# Mutating a nanobody against an MmcQ/YjbR family protein

The starting design was a 112-residue nanobody, set against the helices of an MmcQ/YjbR family DNA-binding protein from Eubacteriales.

Target: MNQYPWLDEVLQSKKGCAKDYKAEWGWWRYQVGGKMFAATCQPGPEHKGYDQRELLTLKCEPALAELLRAEYPDIVPGFYTDKRHWISVFLDGAVPDDVLRGLCDRSYALVFGKLTKKLQRAIEAEAT

Starting nanobody: EVQLVESGGGLVQAGGSLRLSCVASGITSSPGFRAWYRQPPGNERDWVATILPKKSASADSVKGRFTVSRDNAKNTLYLQMNSLEPEDTATYYCWDLTKSIWGQGTLVTVSS

Backbone model:
């Protein structure tokens, strides 16, 4: 059972967020400037290590990702993503709410910060 | 409201040491959910070190030279920097993960 009922609203509240469904993969994606910063999905049984649990996948710096996985059993390497730069969080797990919110904010900031300055300014102006 | 204030930066010769401090005003939700980042001139912010409730880690480029620690009574995060190299020149920032806030930064300049 998803332990984070606030998650979808928080992700969609990020400036410039566009949510869509990627049918080829069965993912809900959250994008900013055409780049994904979050996704939710439920891996099938063929994906050992994910236990068919619903996941949130987020971008993260590699060394922080390693530390988080060591600290929290419910944080695992990113599902179907670059394992160095992405983590997945079990949504029926026990990662504290404030930690998960911070990870969502960090993922958004990493993706947003790689957009061109022009696009960044356009997104900030539209959200006001 | 929570604010982070870094201090302890300055000019130091290669091989020297500095100790940076990050004082948090207000109540933070989790002790040790703070990190040090640095921004070399003209570059993006890079992760340096993180402290979590049970563990800490540093970037490979500073491992063995930089140590992160905390004093919960003073609500302060420290970065002890030893064996400094010119490549360590940067503005050093404190970040609180759970509040998603940055300090204003403290400049460290390492001369050869």
């Amino acid at each position: 059972m998803n332990q984070y009922p606030w998650l979808d609203e928080v992700l969609q509240s990020k400036k410039g967020c566009a949510k869509d469904y990627k049918a080829e993969w069965g993912w809900w994606r959250y994008q900013v400037g055409g780049k994904m910063f979050a996704a939710t999905c439920q891996p099938g049984p063929e994906h050992k290590g994910y236990d068919q649990r619903e996941l949130l996948t987020l971008k993260c710096e590699p060394a922080l990702a390693e530390l988080l996985r060591a600290e929290y059993p419910d944080i695992v390497p990113g599902f179907y993503t670059d394992k160095r730069h992405w983590i997945s969080v079990f949504l029926d797990g026990a990662v504290p709410d404030d930690v998960l919110r911070g990870l969502c904010d960090r993922s958004y900031a990493l993706v947003f910060g790689k957009l061109t300055k022009k696009l960044q300014r356009a997104i900030e102006a539209e959200a006001t | 409201e929570v604010q982070l204030v870094e201090s302890g930066g300055g000019l130091v010769q290669a091989g020297g040491s500095l100790r940076l401090s990050c004082v948090a005003s207000g109540i933070t939700s989790s002790p040790g959910f703070r990190a040090w980042y640095r921004q070399p001139p003209g570059n993006e912010r890079d992760w340096v070190a993180t402290i979590l409730p049970k563990k800490s880690a540093s970037a490979d480029s500073v491992k063995g030279r930089f140590t992160v620690s905390r004093d919960n009574a003073k609500n302060t995060l420290y970065l002890q920097m030893n064996s400094l190299e010119p490549e360590d020149t940067a503005t050093y920032y404190c970040w609180d993960l759970t509040k998603s806030i940055w300090g204003q930064g403290t400049l460290v300049t390492v001369s050869s």

Its CDR2 loop lay along target Leu67, Ala70 and Glu71, while CDR3 covered the stretch from target Asp98 to Arg106. Framework residues Tyr37 and Trp47 reached target Glu61 and Ala63, respectively. Numbering is sequential along each chain, and mutations always refer to the nanobody. All structures and binding effects here came from computation, not laboratory measurement.

## Lys54Pro + Leu97Met + Ser100Pro

Lys54 hydrogen-bonded through its backbone to target Glu71, Leu97 touched target Gly102 and Leu103, and Ser100 bonded to target Asp105. The mutant scored below the start and could not be placed reliably. Proline lacks a backbone NH and stiffens loops, possibly disturbing both hydrogen bonds.

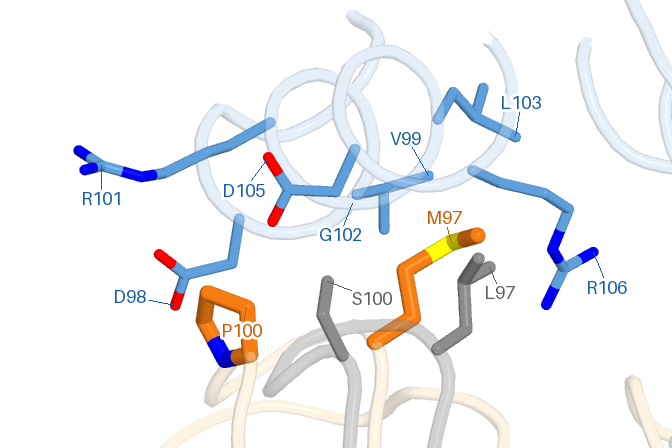
Leu97Met and Ser100Pro near target Gly102 and Asp105, with old side chains gray, new ones orange and target residues blue. In every panel, a dashed line is a polar contact in that particular model; some don't hold up in repeat predictions, and the text doesn't count them.

## Ala57Trp + Ser100Lys

Ala57 rested on target Leu67, and Ser100 bonded to target Asp105. Predicted affinity was lower, and the pose was uncertain. Tryptophan may have been too large for alanine's spot.

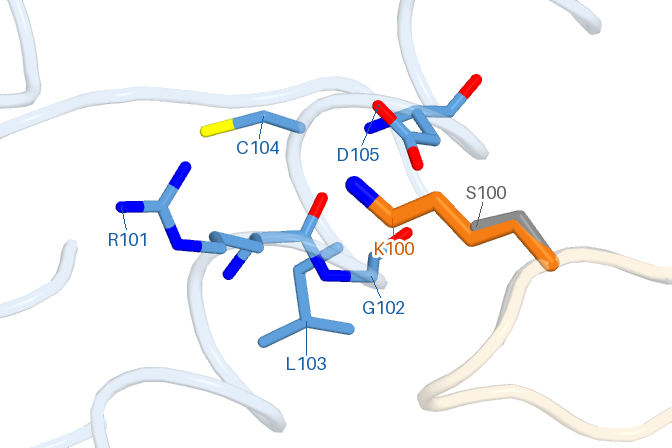
Ser100Lys near target Asp105, overlaid on the earlier pose.

## Leu52Met + Pro53Thr

Leu52 lay against target Leu67 and Glu71, while Pro53 only grazed that glutamate. The calculation favored this pair, making it the running best. Met52 reached target Leu68 as well as Leu67, and Thr53 hydrogen-bonded to target Glu71. A flexible hydrophobic chain plausibly suited the leucines, and a hydroxyl the carboxylate.

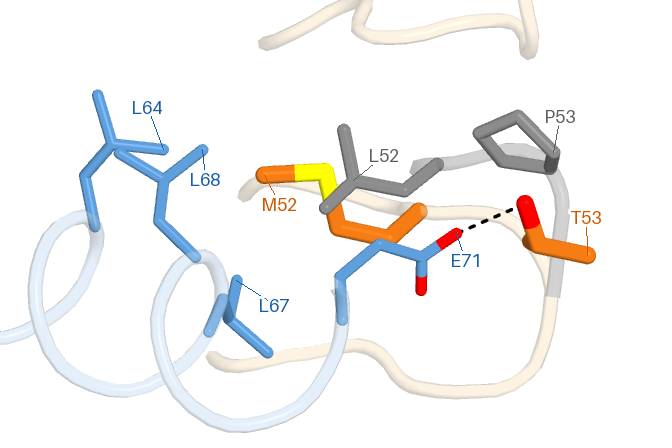
Leu52Met and Pro53Thr beside target Leu67, Leu68 and Glu71.

## Ser30Arg + Phe33Leu + Thr53Asn

Ser30 had no steady partner, Phe33 touched target Glu71, Tyr72 and Val99, and Thr53 bonded to target Glu71. The score was essentially unchanged, so the running best stayed. Arg30 formed a salt bridge with target Asp98 and Asn53 kept the hydrogen bond, but Leu33 traded the ring's contacts for target Leu64. Gains and losses may have cancelled.

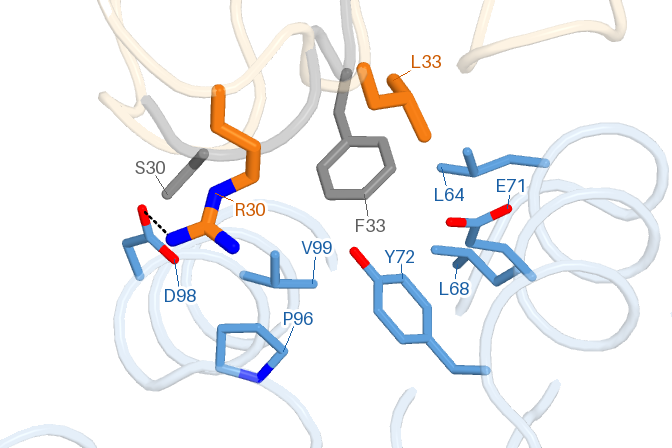
Phe33Leu and Ser30Arg near target Leu64, Glu71 and Asp98.

## Ser56Ile + Leu97Ile

Ser56 brushed target Leu67, and Leu97 sat against target Gly102 and Leu103. This mutant was far inferior by the score. With no dependable pose, the loss could not be traced to either isoleucine.

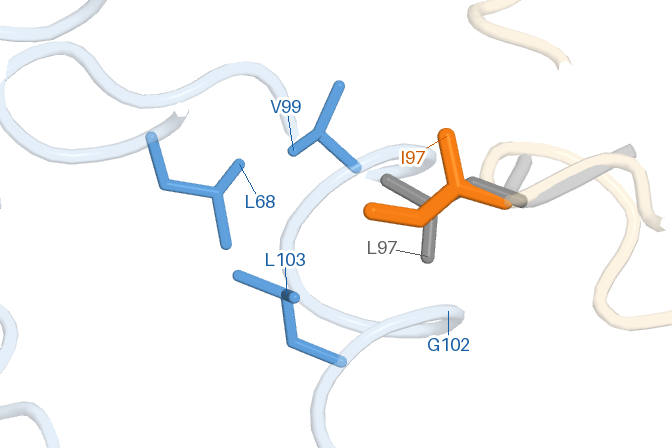
Leu97Ile near target Gly102 and Leu103.

## Leu97Ile + Lys99Arg + Ser100Asn

Leu97 touched target Gly102 and Leu103, Lys99 had no stable contact, and Ser100 bonded to target Asp105. Predicted affinity was much higher, and this became the running best. Asn100 settled against target Asp98 and Gly102, while Ile97 and Arg99 made only glancing contact.

Elsewhere, nanobody Glu44, Trp47 and Thr50 gained contacts with target Gly113, Glu61 and Leu64, respectively, suggesting that the whole domain had reseated. Ile97 was evidently tolerable in this company.

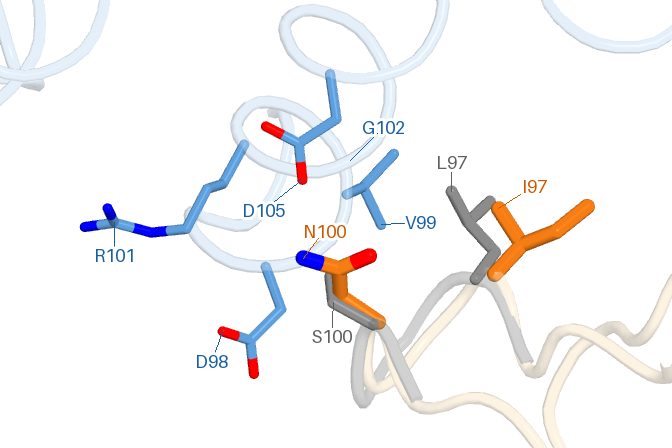
Ser100Asn and Leu97Ile near target Asp98 and Gly102, with the old binder overlaid on the new pose.

## Thr53Asn + Lys55Gly

Thr53 held target Glu71 through backbone and side-chain hydrogen bonds, and Lys55 skimmed target Leu67. The pair was disfavored by the calculation. Asn53 kept those bonds and Gly55 remained peripheral, so the contacts did not explain the drop.

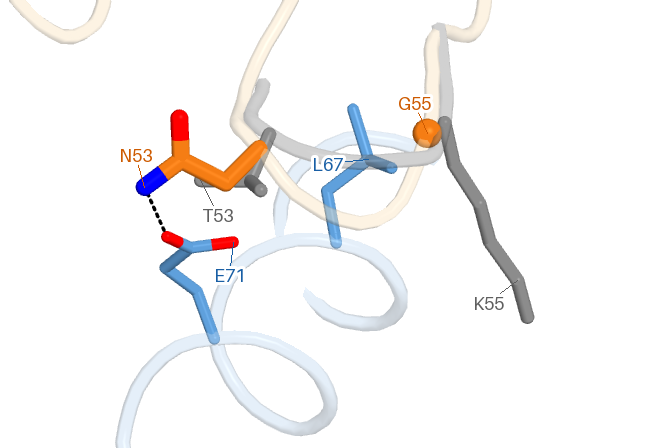
Thr53Asn and Lys55Gly near target Glu71 and Leu67.

## Lys55Trp + Ser56Tyr + Ser58Tyr

Lys55 and Ser56 lightly touched target Leu67, while Ser58 had no consistent partner. The mutant scored far below the running best and lacked a trustworthy pose. So many aromatic rings may have crowded or reshaped CDR2.

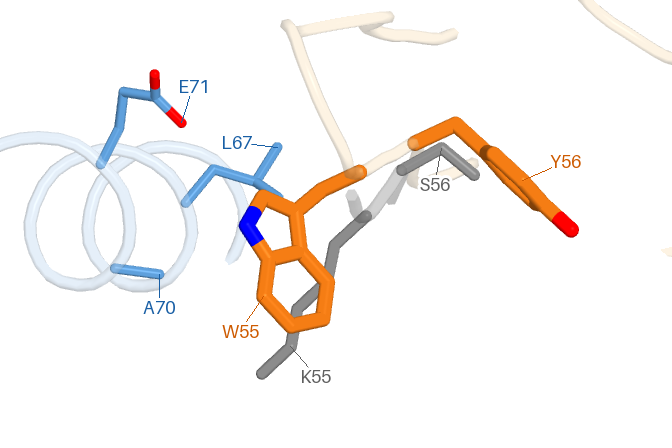
Lys55Trp and Ser56Tyr near target Leu67 and Ala70.

## Ser56Gly + Ala57Leu + Trp95Leu

Ser56 grazed target Leu67, Ala57 rested on it, and Trp95 lay against target Gly102 and Arg106. These changes were expected to reduce affinity sharply, and no clear binding mode emerged. Losing tryptophan's broad face, which suits an arginine neighbor, could have been responsible, as could enlarging position 57 again.

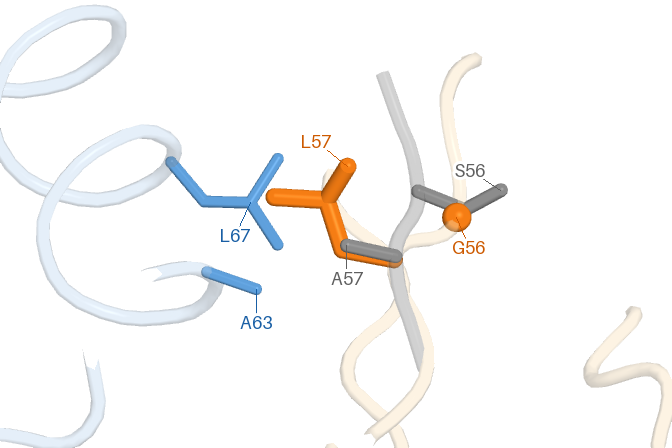
Ala57Leu and Ser56Gly near target Ala63 and Leu67, overlaid on the earlier pose.

## Phe33Asn + Lys55Gly + Ser56Ile

Phe33 leaned on target Glu71, while Lys55 and Ser56 brushed target Leu67. The mutant was superior by the score and became the running best. Asn33 hydrogen-bonded to target Glu71 and Tyr72, and nanobody Lys54 gained a backbone bond to that glutamate.

Gly55 and Ile56, both previously in losing mutants, stayed peripheral. The new polar network was the likeliest explanation, though Asn33 was not tested alone.

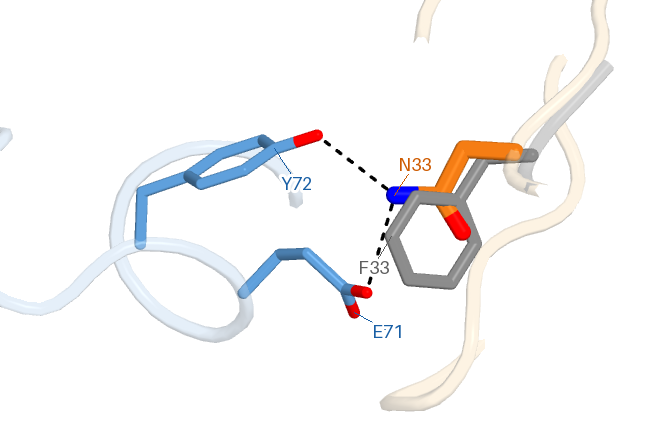
Phe33Asn beside target Glu71 and Tyr72.

## Ser58Tyr + Thr98Gly

Ser58 grazed target Ala63, and Thr98 lightly touched target Tyr72, Asp98 and Val99. Predicted affinity was lower. Tyr58 added no real contact, Gly98 no longer reached target Tyr72, and nanobody Asn33 lost its bond to that tyrosine. Thr98 may have helped support the network.

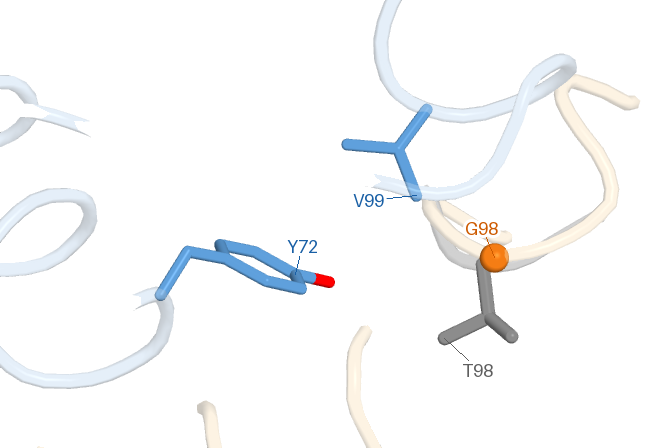
Thr98Gly near target Tyr72 and Val99.

## Ser30Gly + Met52Ser + Thr98Glu

Ser30 had no steady contact, Met52 covered target Leu67, Leu68 and Glu71, and Thr98 skimmed target Tyr72, Asp98 and Val99. The calculation strongly disfavored this mutant. Ser52 hardly reached the target, and Glu98 bonded to target Tyr72 but brought negative charge near target Glu71. Nanobody Thr53 and Lys54 also lost their backbone bonds. Lost packing and repulsion probably both contributed.

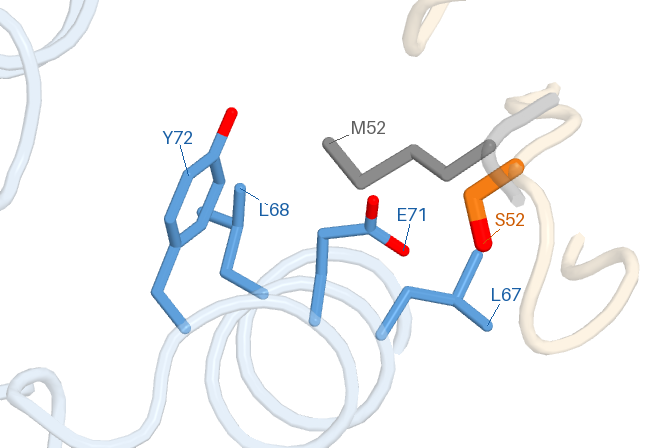
Met52Ser near target Leu67, Leu68 and Glu71.

## Asn33Phe + Ile97Asp + Arg99Gln

Asn33 bonded to target Glu71 and Tyr72, while Ile97 and Arg99 brushed target Asp98. The mutant scored far below the running best, with its placement unresolved. Phenylalanine cannot make asparagine's side-chain bonds, and the other changes made CDR3 more negative beside a target aspartate, a likely mismatch.

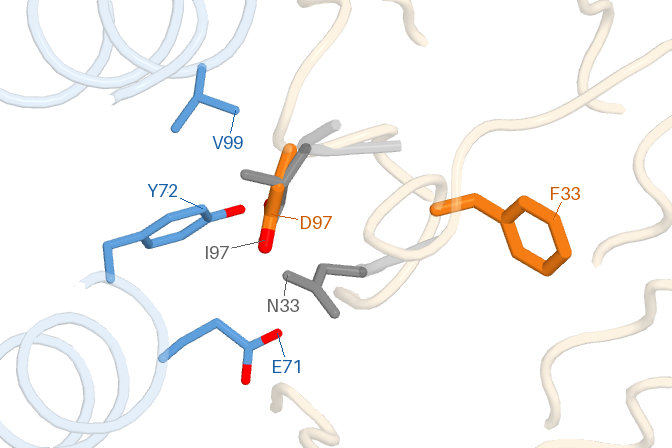
Ile97Asp and Asn33Phe near target Glu71, Tyr72 and Val99, overlaid on the earlier pose.

## Met52Val + Gly55Met

Met52 spanned target Leu67, Leu68 and Glu71, and Gly55 just reached target Leu67. This pair was inferior by the score. Met55 gained contact with target Leu67 and Ala70, but the shorter Val52 missed target Leu68, and nanobody Lys54 lost its backbone bond. Reach at position 52 seemed to matter more than extra contact at 55.

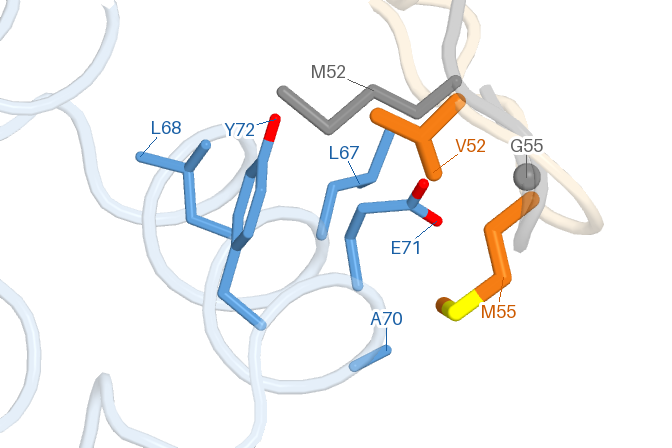
Met52Val and Gly55Met near target Leu67, Leu68 and Ala70.

## Gly55Tyr + Ile56Met + Asn100Tyr

Gly55 and Ile56 skimmed target Leu67, and Asn100 rested against target Asp98. Predicted affinity was much lower, and the complex was poorly defined. The tyrosines may have been too bulky, though neither was tested alone.

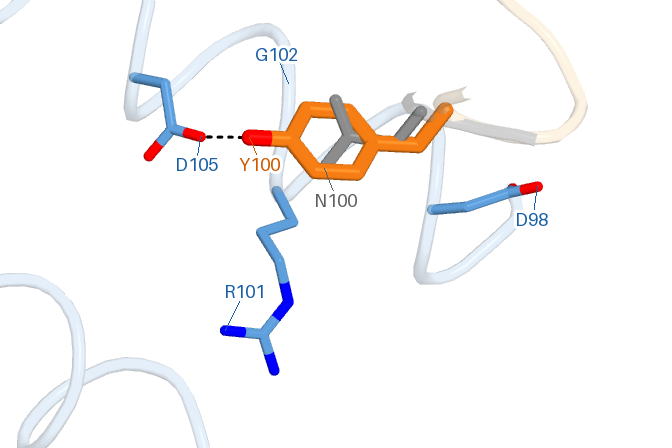
Asn100Tyr near target Asp98 and Gly102.

## Asn33Arg + Ser58Thr + Thr98Arg

Asn33 bonded to target Glu71 and Tyr72, Ser58 grazed target Ala63, and Thr98 lay near target Asp98. The calculation heavily disfavored the mutant and gave no reliable pose. Arginines complement the nearby acids in charge, but were perhaps too long to fit.

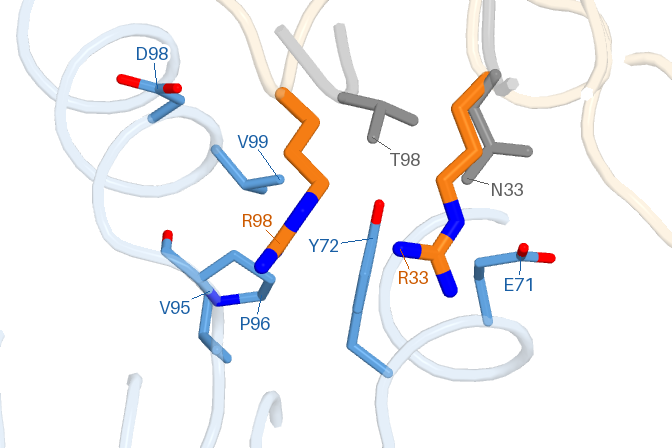
Asn33Arg and Thr98Arg near target Glu71 and Asp98, overlaid on the earlier pose.

## Asn33Asp + Thr53Ile + Gly55Asp

Asn33 and Thr53 both hydrogen-bonded to target Glu71, while Gly55 brushed target Leu67. A large reduction in affinity was expected. Asp33 lost asparagine's bonds and put like charge beside the glutamate, Ile53 kept only its backbone bond, and Asp55 lay against the hydrophobic target Leu67. Each was plausibly a poor chemical match.

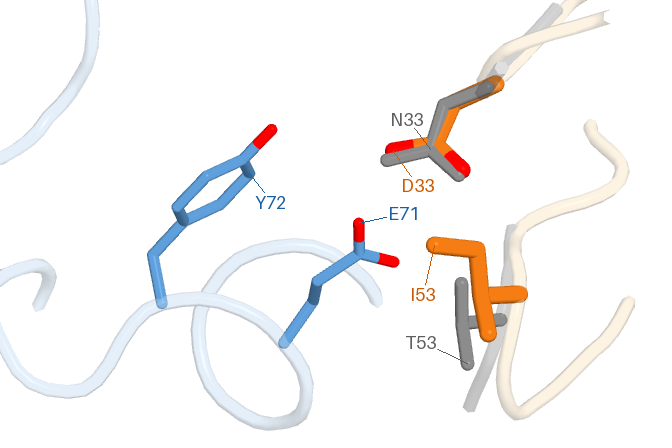
Asn33Asp and Thr53Ile beside target Glu71 and Tyr72.

## Asn33Gln + Thr50Val + Ser58Ile

Asn33 bonded to target Glu71 and Tyr72, Thr50 touched target Leu64 and Leu67, and Ser58 grazed target Ala63. The mutant scored far below the running best. Gln33 kept the hydrogen bonds, but Val50 retained only slight contact and Ile58 had none. Nanobody Asn43 and Trp102 lost their hold on target Lys117 and Arg106, respectively, suggesting a broader loosening.

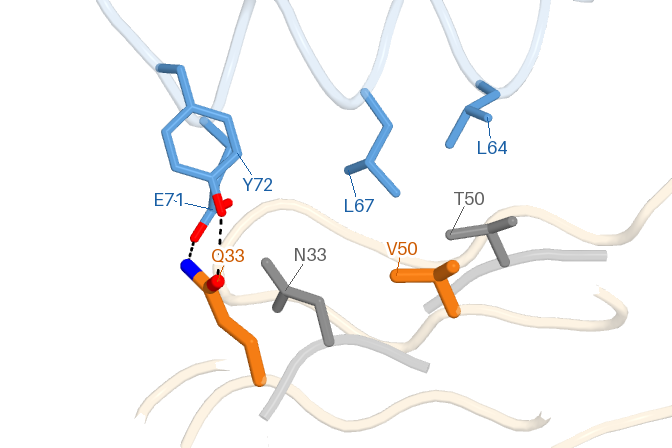
Asn33Gln and Thr50Val near target Leu64, Leu67 and Glu71.

## Trp95Gly + Thr98Tyr

Trp95 lay against target Gly102 and Arg106, and Thr98 lightly touched target Tyr72, Asp98 and Val99. Predicted affinity was far lower, with no credible pose. As with the earlier leucine, removing the tryptophan ring probably left a gap, though tyrosine may also have crowded position 98.

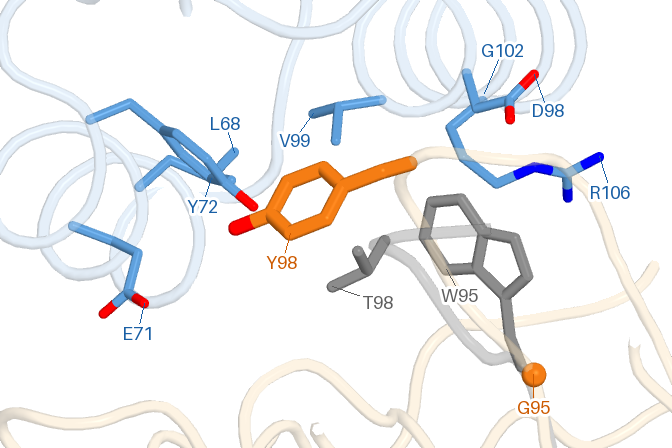
Thr98Tyr and Trp95Gly near target Tyr72 and Arg106, overlaid on the earlier pose.

## The final design

The overall best carried Phe33Asn + Leu52Met + Pro53Thr + Lys55Gly + Ser56Ile + Leu97Ile + Lys99Arg + Ser100Asn. It scored far above the start, with a confidently predicted interface.

Final nanobody: EVQLVESGGGLVQAGGSLRLSCVASGITSSPGNRAWYRQPPGNERDWVATIMTKGIASADSVKGRFTVSRDNAKNTLYLQMNSLEPEDTATYYCWDITRNIWGQGTLVTVSS

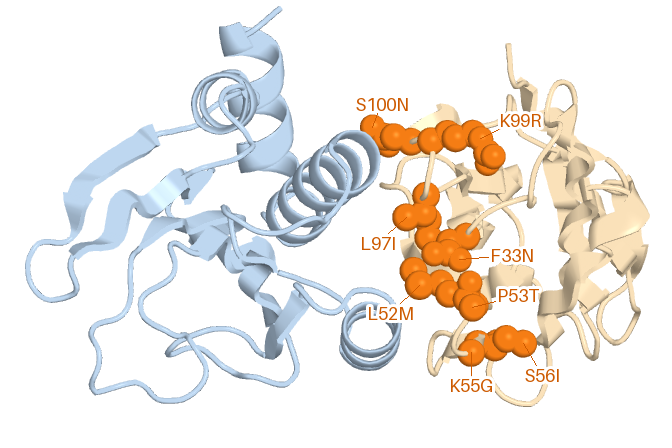
The final complex, with the target pale blue, the nanobody pale orange and mutated side chains as orange spheres.

## What this target wants

The predictions favored compact, neutral hydrogen-bond donors around target Glu71 and Tyr72: nanobody Asn33 and Thr53, supported by the Lys54 backbone. The hydrophobic patch from target Ala63 to Leu68 was best covered by a long, flexible Met52, alongside Trp47, Thr50 and a small Ala57.

On the other helix, the calculations favored nanobody Trp95 against target Gly102 and Arg106, with Tyr37 and Trp102 also flanking the arginine and a modest Asn100 beside target Asp98. Framework Gly42 and Asn43 added hydrogen bonds to target Lys117.

Disfavored mutants tended to put acids near target Glu71 or Asp98, shorten nanobody position 52, remove Trp95, replace Thr98, or add large rings at positions 55 to 58. Because mutations always came in groups, these preferences remain inferences.